Designing a minibinder against a ferric uptake regulation protein

The target is a ferric uptake regulation protein from Lentisphaera, possibly shown here as a single domain; proteins of this family are best known as iron-responsive regulators of transcription. Its sequence: MPYEEILERFKAQLKIMNLKVTRERLMILEEVMKRKDHFDADQFAADLSVSGVKVSRATVYRTLDILHDMKIVHKTTLGHKHQHYENMVDRAHHDHLVCLKCDKVVEFLEPRIEELQEKVCVDHGFEIKDHSLQLFGICGDCKEADAEANN

What does the site offer a binder? Its centre is a helix carrying the target's R57, A58, T59, Y61, R62 and D65. Around it lie M17, R25 and D42 on other helices, K75 and Y85 on strands, and S56, T77, K81, H82 and Q83 in loops. The surface is rich in positive charge, with a few acidic residues and the aromatic ring of Y61.

The binder is an 81-residue minibinder. Its D44 forms salt bridges with the target's R25 and R62, its L47, F59 and L63 supply greasy contacts, and its G68 offers a backbone hydrogen bond to the target's K75. The starting sequence: MTREEKREEFRRLAADPDRKGELRDFARSFSDSERLAFFNALEDDELNALMNQYDMDAFYRALNRSGGSYNRALGILILAS

In silico complex, binder last:
Amino acid sequence: MPYEEILERFKAQLKIMNLKVTRERLMILEEVMKRKDHFDADQFAADLSVSGVKVSRATVYRTLDILHDMKIVHKTTLGHKHQHYENMVDRAHHDHLVCLKCDKVVEFLEPRIEELQEKVCVDHGFEIKDHSLQLFGICGDCKEADAEANN
Amino acid sequence: MTREEKREEFRRLAADPDRKGELRDFARSFSDSERLAFFNALEDDELNALMNQYDMDAFYRALNRSGGSYNRALGILILAS
Repeated sequence: MPYEEILERFKAQLKIMNLKVTRERLMILEEVMKRKDHFDADQFAADLSVSGVKVSRATVYRTLDILHDMKIVHKTTLGHKHQHYENMVDRAHHDHLVCLKCDKVVEFLEPRIEELQEKVCVDHGFEIKDHSLQLFGICGDCKEADAEANN
Repeated sequence: MTREEKREEFRRLAADPDRKGELRDFARSFSDSERLAFFNALEDDELNALMNQYDMDAFYRALNRSGGSYNRALGILILAS
């Protein structure tokens, strides 16, 4: 999806919400579109500040909420206490493996897990709208490092 | 009290960190639609000032309980204060 199309949709959404199209909100969108990995909202705000764009935490969080409602970003914790975000433009749905020792994140999609999640919702009379699956464990590199340290 | 008067009183209470209890009690009288509308009417600097009145760990917990919704998280903090 081209950036100009995303920009036009974002401006339209702001007008629907009676929010002004401000330089700060456009800079947040531009920075989100540059990001290819997961990012923390507080670090994101700090990065903008270092680059000379002063934005409040409120502006960052409100704008990321808008982008989430538009399906431009996905929200996840990845096992951290702070919310993390991911640019979803040109990305397929995926779930995450998270290493508890080194914070390595592995993206995956397993169709059989997706089917089971849907079945669980149907069996309980739910209409599934969204999900976030994280599996926490120890990655292979950390397992090898532990085995070597014990030797 | 008209809706406009309630909105302006909410703005005054939200700006004053010494009046959190009054803010909580006043916000309890709102319908869900009023609460949402009054939060959305705050400018970003007003919302930032309100957020800074609360502990950041409490805010992150409220944010997680609200499914990542900033407005719902602040609502949780105000009503629990």

Structures and outcomes here are all computed, not measured: each effect on binding is inferred from how a structure prediction model rates the interface. Whether any design binds in reality is unknown.

1. What happens when the binder gains a charge at one position and loses a hydroxyl at another, in N48D/Y70F? In the starting design, N48 packs against the target's S56 and A58, while Y70 packs against A58 and Y61 and makes a backbone hydrogen bond to D65. Predicted affinity rises by a large margin, and both replacements enter the parent sequence. D48 keeps its packing and adds a side-chain hydrogen bond to the backbone of A58; F70 keeps its contacts and also reaches R62. The extra contacts probably help, but the pair cannot be split into separate credits.

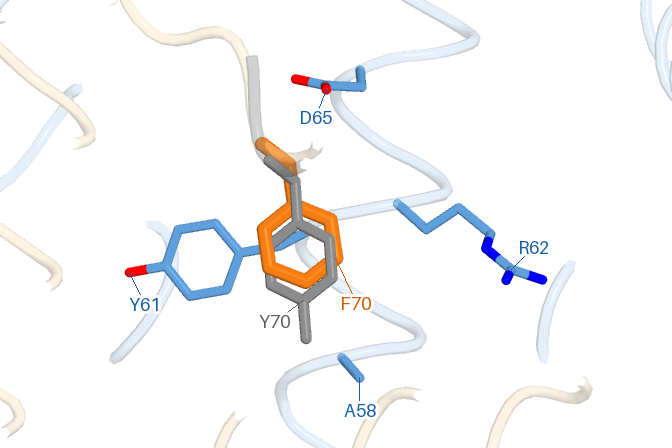
Y70F in close-up, with the old side chain gray, the new one orange, and the target's A58, Y61, R62 and D65 blue. Dashes in these pictures mark polar contacts in a single prediction; the text counts only contacts that most of the models share.

2. Can the binder's helices take bulkier rings, as in N40H/L47Y? N40 only grazes the target's M17, L19 and R62, whereas L47 packs against A58 and R62. The result is a large predicted loss, so the parent sequence stands. The model finds no reliable placement for either new side chain. Tyrosine is larger and more polar than leucine and may not fit, though the two replacements are not tested apart.

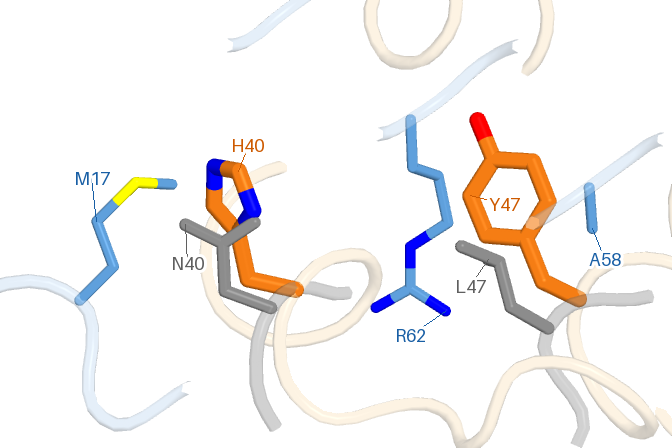
N40H/L47Y beside the target's M17, A58 and R62.

3. How much rests on one acidic side chain? D44L puts the question directly, since D44 forms salt bridges with the target's R25 and R62, and also hydrogen-bonds to and packs against T59. Predicted affinity falls steeply, and D44 stays. L44 has no dependable position in the model. Leucine carries no charge, so it cannot replace the salt bridges to two arginines, which is the likeliest reason for the drop.

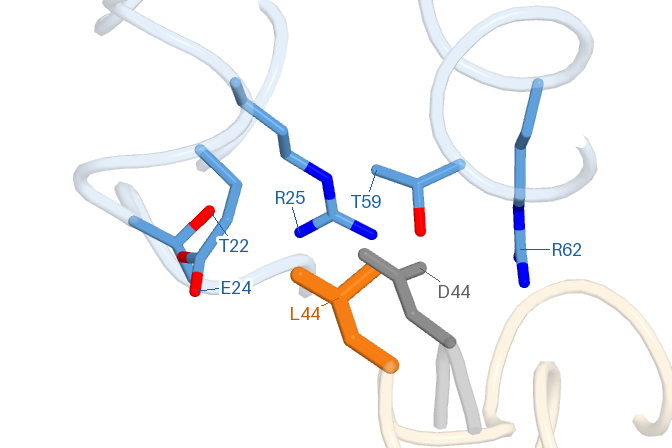
D44L beside the target's T22, E24, R25, T59 and R62.

4. Does the neighbouring acid matter as much? In E43L, the residue replaced sits in a loop and makes only slight contact with the target's R62. Predicted affinity is essentially unchanged, and the parent sequence is kept. L43 makes no lasting contact with the target. A side chain that did little at the interface appears to leave little behind when it goes.

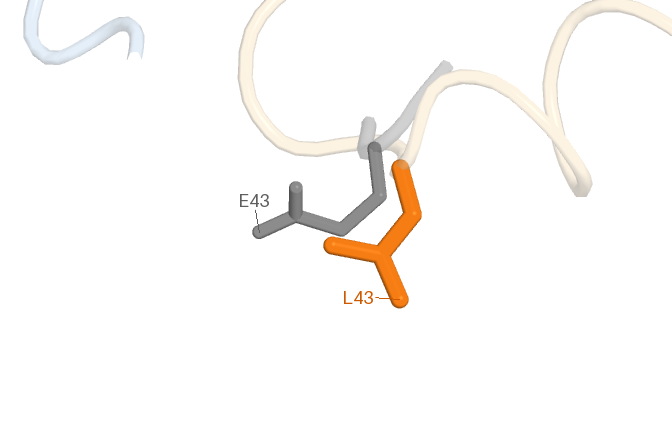
E43L, with no target residue close enough to be drawn.

5. Would a smaller, uncharged side chain serve at position 48? D48T replaces an aspartate that packs against the target's S56 and A58 and hydrogen-bonds to the backbone of A58. The model calls this a plain loss in affinity, and D48 remains. T48 hydrogen-bonds to S56 and packs there, but its contacts with A58 are gone; elsewhere, F70 gains packing on D65. Threonine can still hydrogen-bond, so the lost negative charge, the lost A58 contacts, or both may be to blame.

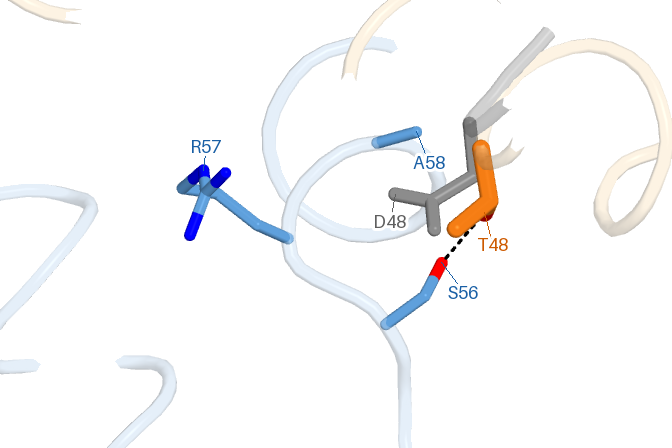
D48T beside the target's S56, R57 and A58.

6. What should we expect from a lysine placed near an arginine? M56K removes a methionine that packs against the target's R57. Predicted affinity rises, and K56 joins the parent sequence. Yet K56 sits near R57 with the same charge, which should not help by itself. Elsewhere, D48 gains a side-chain hydrogen bond to the backbone of R57, while L47 loses its packing on R62. These contacts do not clearly explain the gain.

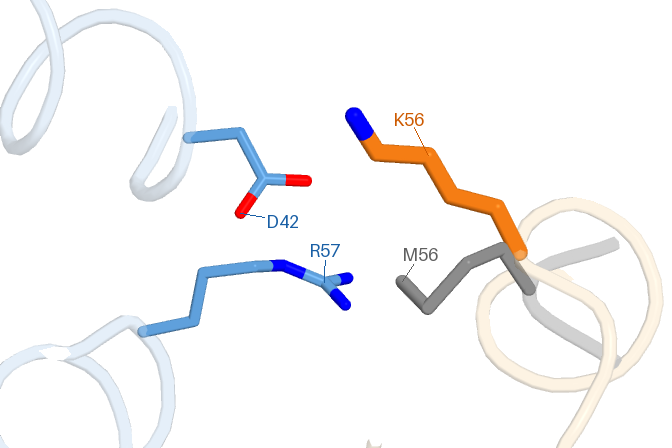
M56K beside the target's D42 and R57.

7. Near the end of the last binder helix, N71 makes only slight contact with the target's D65. Can a positive charge find more to do there, in N71K? On paper it does: K71 forms a salt bridge with D69 and a backbone hydrogen bond to D65. Still, the predicted affinity barely moves, and N71 is retained. L47 also shifts its packing from A58 to R62. Why the new salt bridge brings no predicted benefit is not evident from the contacts.

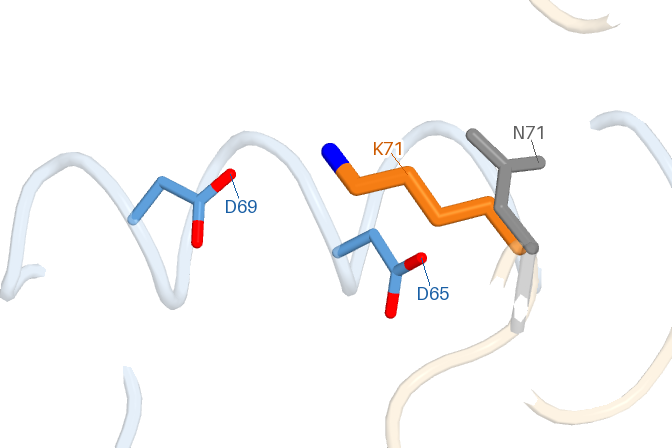
N71K beside the target's D65 and D69.

8. And if the same asparagine, with its slight touch on D65, becomes a large aromatic, in N71F? This time there is a predicted gain, and F71 is carried forward. The ring packs against the target's R62. N40 now hydrogen-bonds to R62 through both backbone and side chain, and L47 packs on R62 instead of A58, although F39 loses a backbone hydrogen bond to R62. A broad, flat ring can cover an arginine side chain, which plausibly accounts for the improvement.

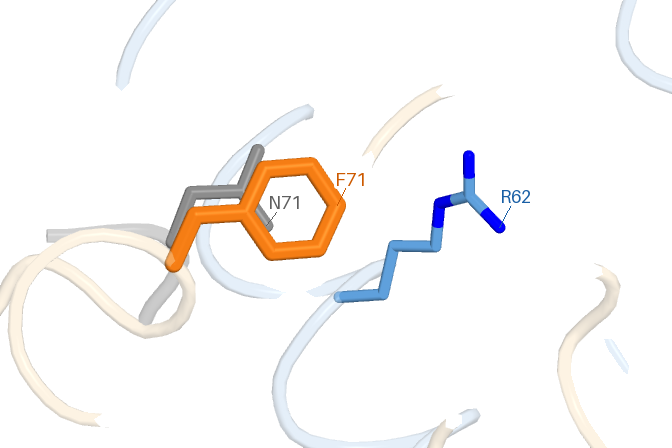
N71F beside the target's R62.

9. Does F59 need its ring, or will any greasy side chain do? F59V tests this where the phenylalanine packs against the target's Y61. Predicted affinity falls, and the parent sequence holds. V59 only brushes R57. K56 gains packing on R57, but M51 loses A58 and L63 loses Q83. Valine is smaller and has no ring, so it probably cannot fill the space beside Y61.

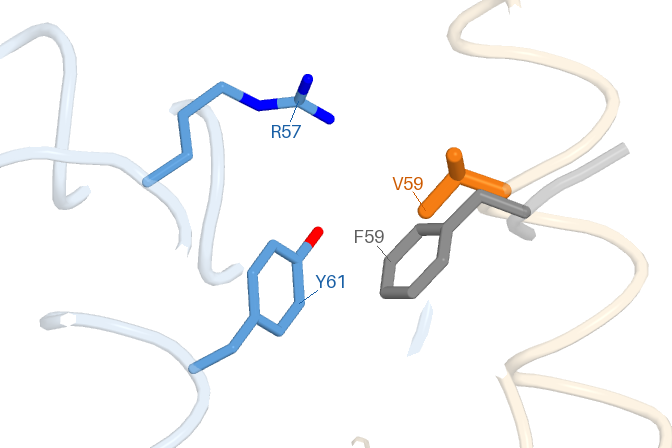
F59V beside the target's R57 and Y61.

10. Suppose the ring stays but gains a hydroxyl, while a nearby leucine is trimmed: F59Y/L63V. F59 packs against the target's Y61, and L63 against Y61 and Q83. The model reports a severe loss in affinity, and neither replacement is kept. Y59 still packs against Y61, but V63 barely meets Q83 and no longer packs against Y61. The shorter side chain may be part of the problem, though the added hydroxyl cannot be cleared.

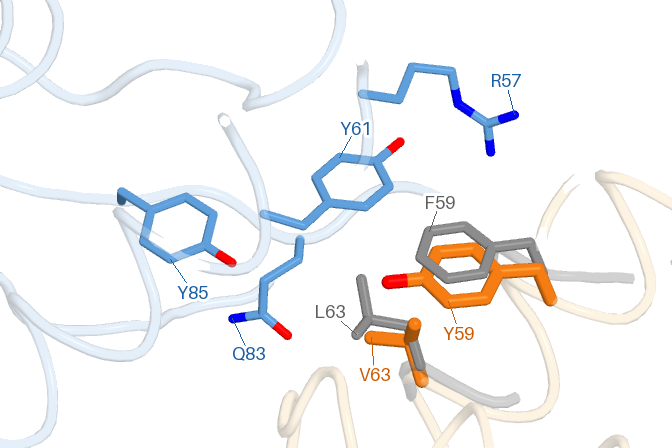
F59Y/L63V beside the target's R57, Y61, Q83 and Y85.

11. What if the charge at position 48 is reversed while its neighbour grows, in L47Y/D48K? L47 packs against the target's R62; D48 packs against S56 and A58 and hydrogen-bonds to the backbone of R57 and A58. Predicted affinity drops sharply, leaving the parent sequence in place. Y47 packs against A58 and R62, but K48 holds no stable contact, the whole pose shifts, and D44 loses its salt bridge with R25. Lysine beside a target rich in arginine is a likely liability, though the shares of the two replacements stay unknown.

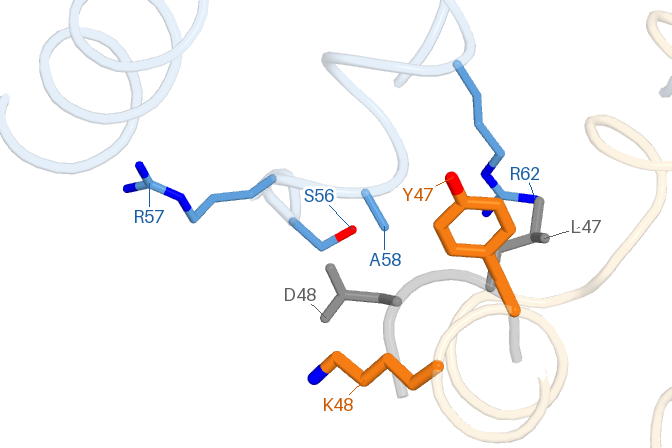
L47Y/D48K beside the target's S56, R57, A58 and R62.

12. Can a glycine in a loop be spared? In G68Q, the residue replaced has no side chain, yet its backbone hydrogen-bonds to the target's K75. The outcome is a predicted loss, and G68 stays. Q68 only skims K75 and Q83, the backbone hydrogen bond disappears, and L63 loses its packing on Q83. The added bulk may prevent the close approach that glycine allows.

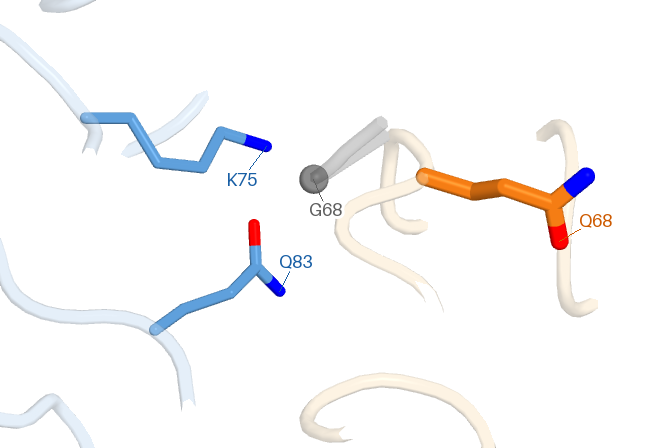
G68Q beside the target's K75 and Q83.

13. How does the interface respond when one greasy contact turns polar and another loses its ring, in L47Q/F70L? L47 packs against the target's R62; F70 packs against A58, Y61 and R62, with a backbone hydrogen bond to D65. Affinity is predicted to fall heavily, and both replacements are dropped. Q47 hydrogen-bonds to R62 and packs there, while L70 keeps Y61 and the bond to D65 but loses A58 and R62. D44 also loses its salt bridge with R25. Less greasy and aromatic surface is a reasonable suspect, with the blame undivided.

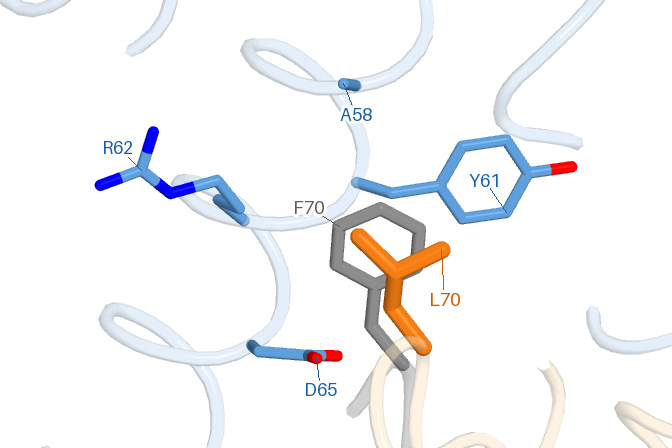
F70L beside the target's A58, Y61, R62 and D65.

14. Is the amide of N64 needed, or will an acid do? N64D alters a side chain that hydrogen-bonds to the backbone of the target's K81. The prediction shows no real change in affinity, so N64 is left as it was. D64 loses that bond and only grazes T77; L63 also loses its packing on Q83, while the backbone of G68 gains a hydrogen bond to Q83. That new bond may offset some of what is lost.

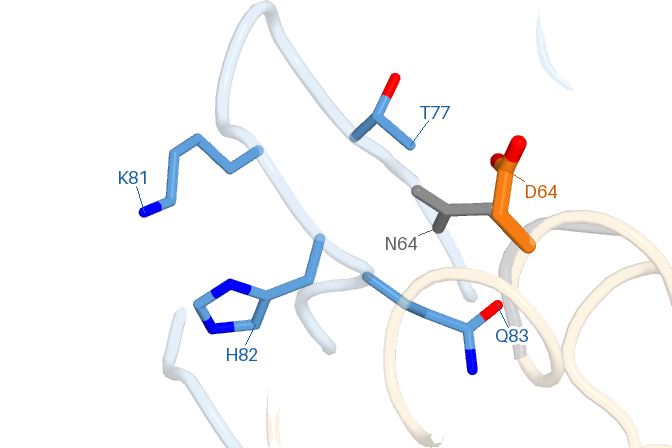
N64D beside the target's T77, K81, H82 and Q83.

15. Could an arginine in the loop make up for a missing ring, in S69R/F70L? S69 has slight contact with the target's D65 and K75, while F70 packs against A58, Y61 and R62 and makes a backbone hydrogen bond to D65. Predicted affinity falls, and the parent sequence survives. R69 forms a salt bridge with D69 but sits near the like-charged K75; L70 loses A58, and F71 loses R62. The new charge pair evidently does not cover the combined cost, whose source remains unresolved.

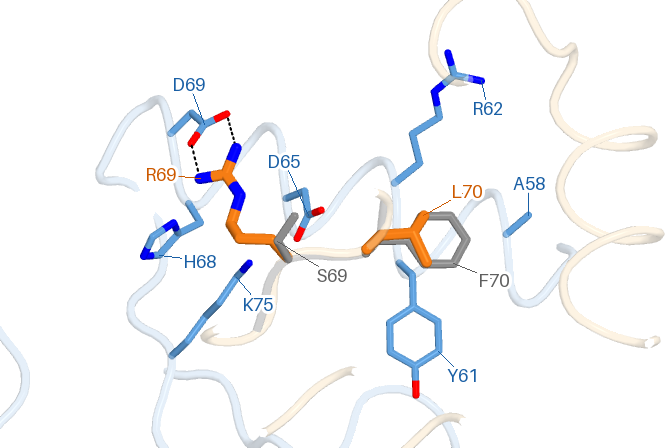
S69R/F70L beside the target's A58, Y61, R62, D65, H68, D69 and K75.

16. Does Y60 earn its size? Y60N replaces a tyrosine that hydrogen-bonds to the target's D42 and packs against D42 and H82. Predicted affinity stays about level, and Y60 is retained. N60 gives up D42 but hydrogen-bonds to H82 and packs there. Asparagine is small and polar, and its bond to H82 may compensate for the contacts lost.

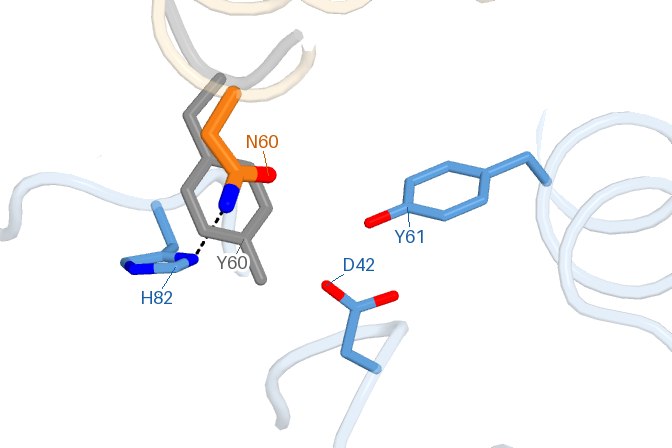
Y60N beside the target's D42, Y61 and H82.

17. What follows if a polar contact turns greasy and an aromatic one is stripped to nothing, in N64I/F70G? N64 hydrogen-bonds to the backbone of the target's K81; F70 packs against A58, Y61 and R62 and makes a backbone hydrogen bond to D65. The predicted loss is large, and neither replacement is adopted. The model cannot place either new residue reliably. Glycine has no side chain to pack against Y61, a probable contributor, but isoleucine's share is unknown.

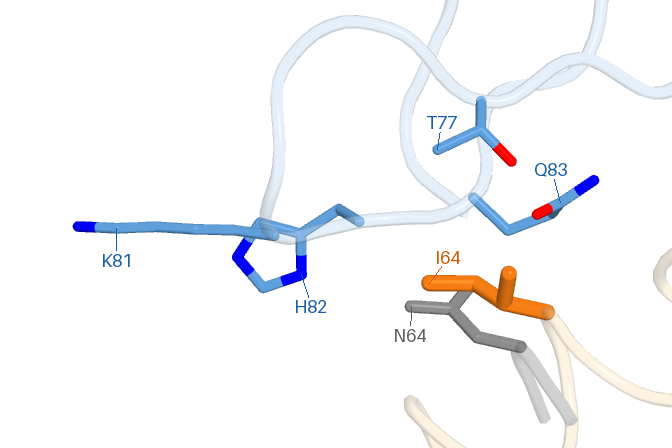
N64I beside the target's T77, K81, H82 and Q83.

The best design is therefore the parent sequence that carries N48D, Y70F, M56K and N71F, with a large predicted gain in affinity over the start and an interface the model places with confidence: MTREEKREEFRRLAADPDRKGELRDFARSFSDSERLAFFNALEDDELDALMNQYDKDAFYRALNRSGGSFFRALGILILAS

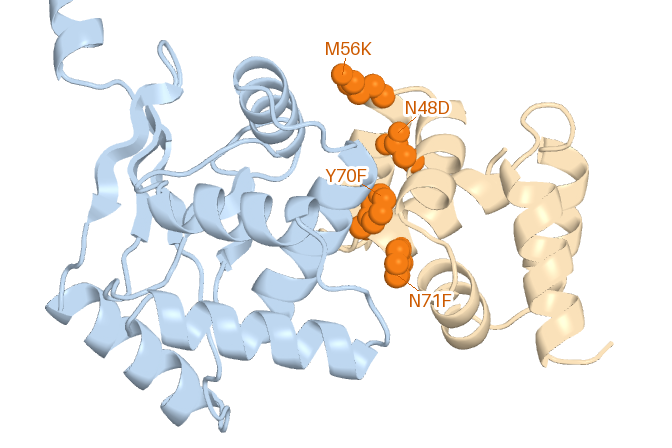
The whole final complex, with the target pale blue, the binder pale orange, and the side chains that differ from the start shown as orange spheres.

What, then, does this target want from a binder? The predictions favor acids facing its arginines: D44 for R25 and R62, and D48 beside R57 and A58, where threonine is predicted to be weaker. They favor phenylalanine at 59 against Y61 and at 71 against R62. Phenylalanine at 70 and leucine at 47 and 63 also look worth keeping, but more tentatively, because every replacement there came with another. Glycine suits position 68, where its backbone meets K75. Lysine at 56 is favored for reasons the contacts leave unclear.

Positions 43 and 60 tolerate the one replacement each received, and 64 tolerates aspartate. What the predictions advise against is removing the acid at 44 or 48, shrinking the ring at 59, or adding a side chain at 68. They also warn that a new salt bridge, such as the one K71 makes with D69, does not guarantee a predicted gain.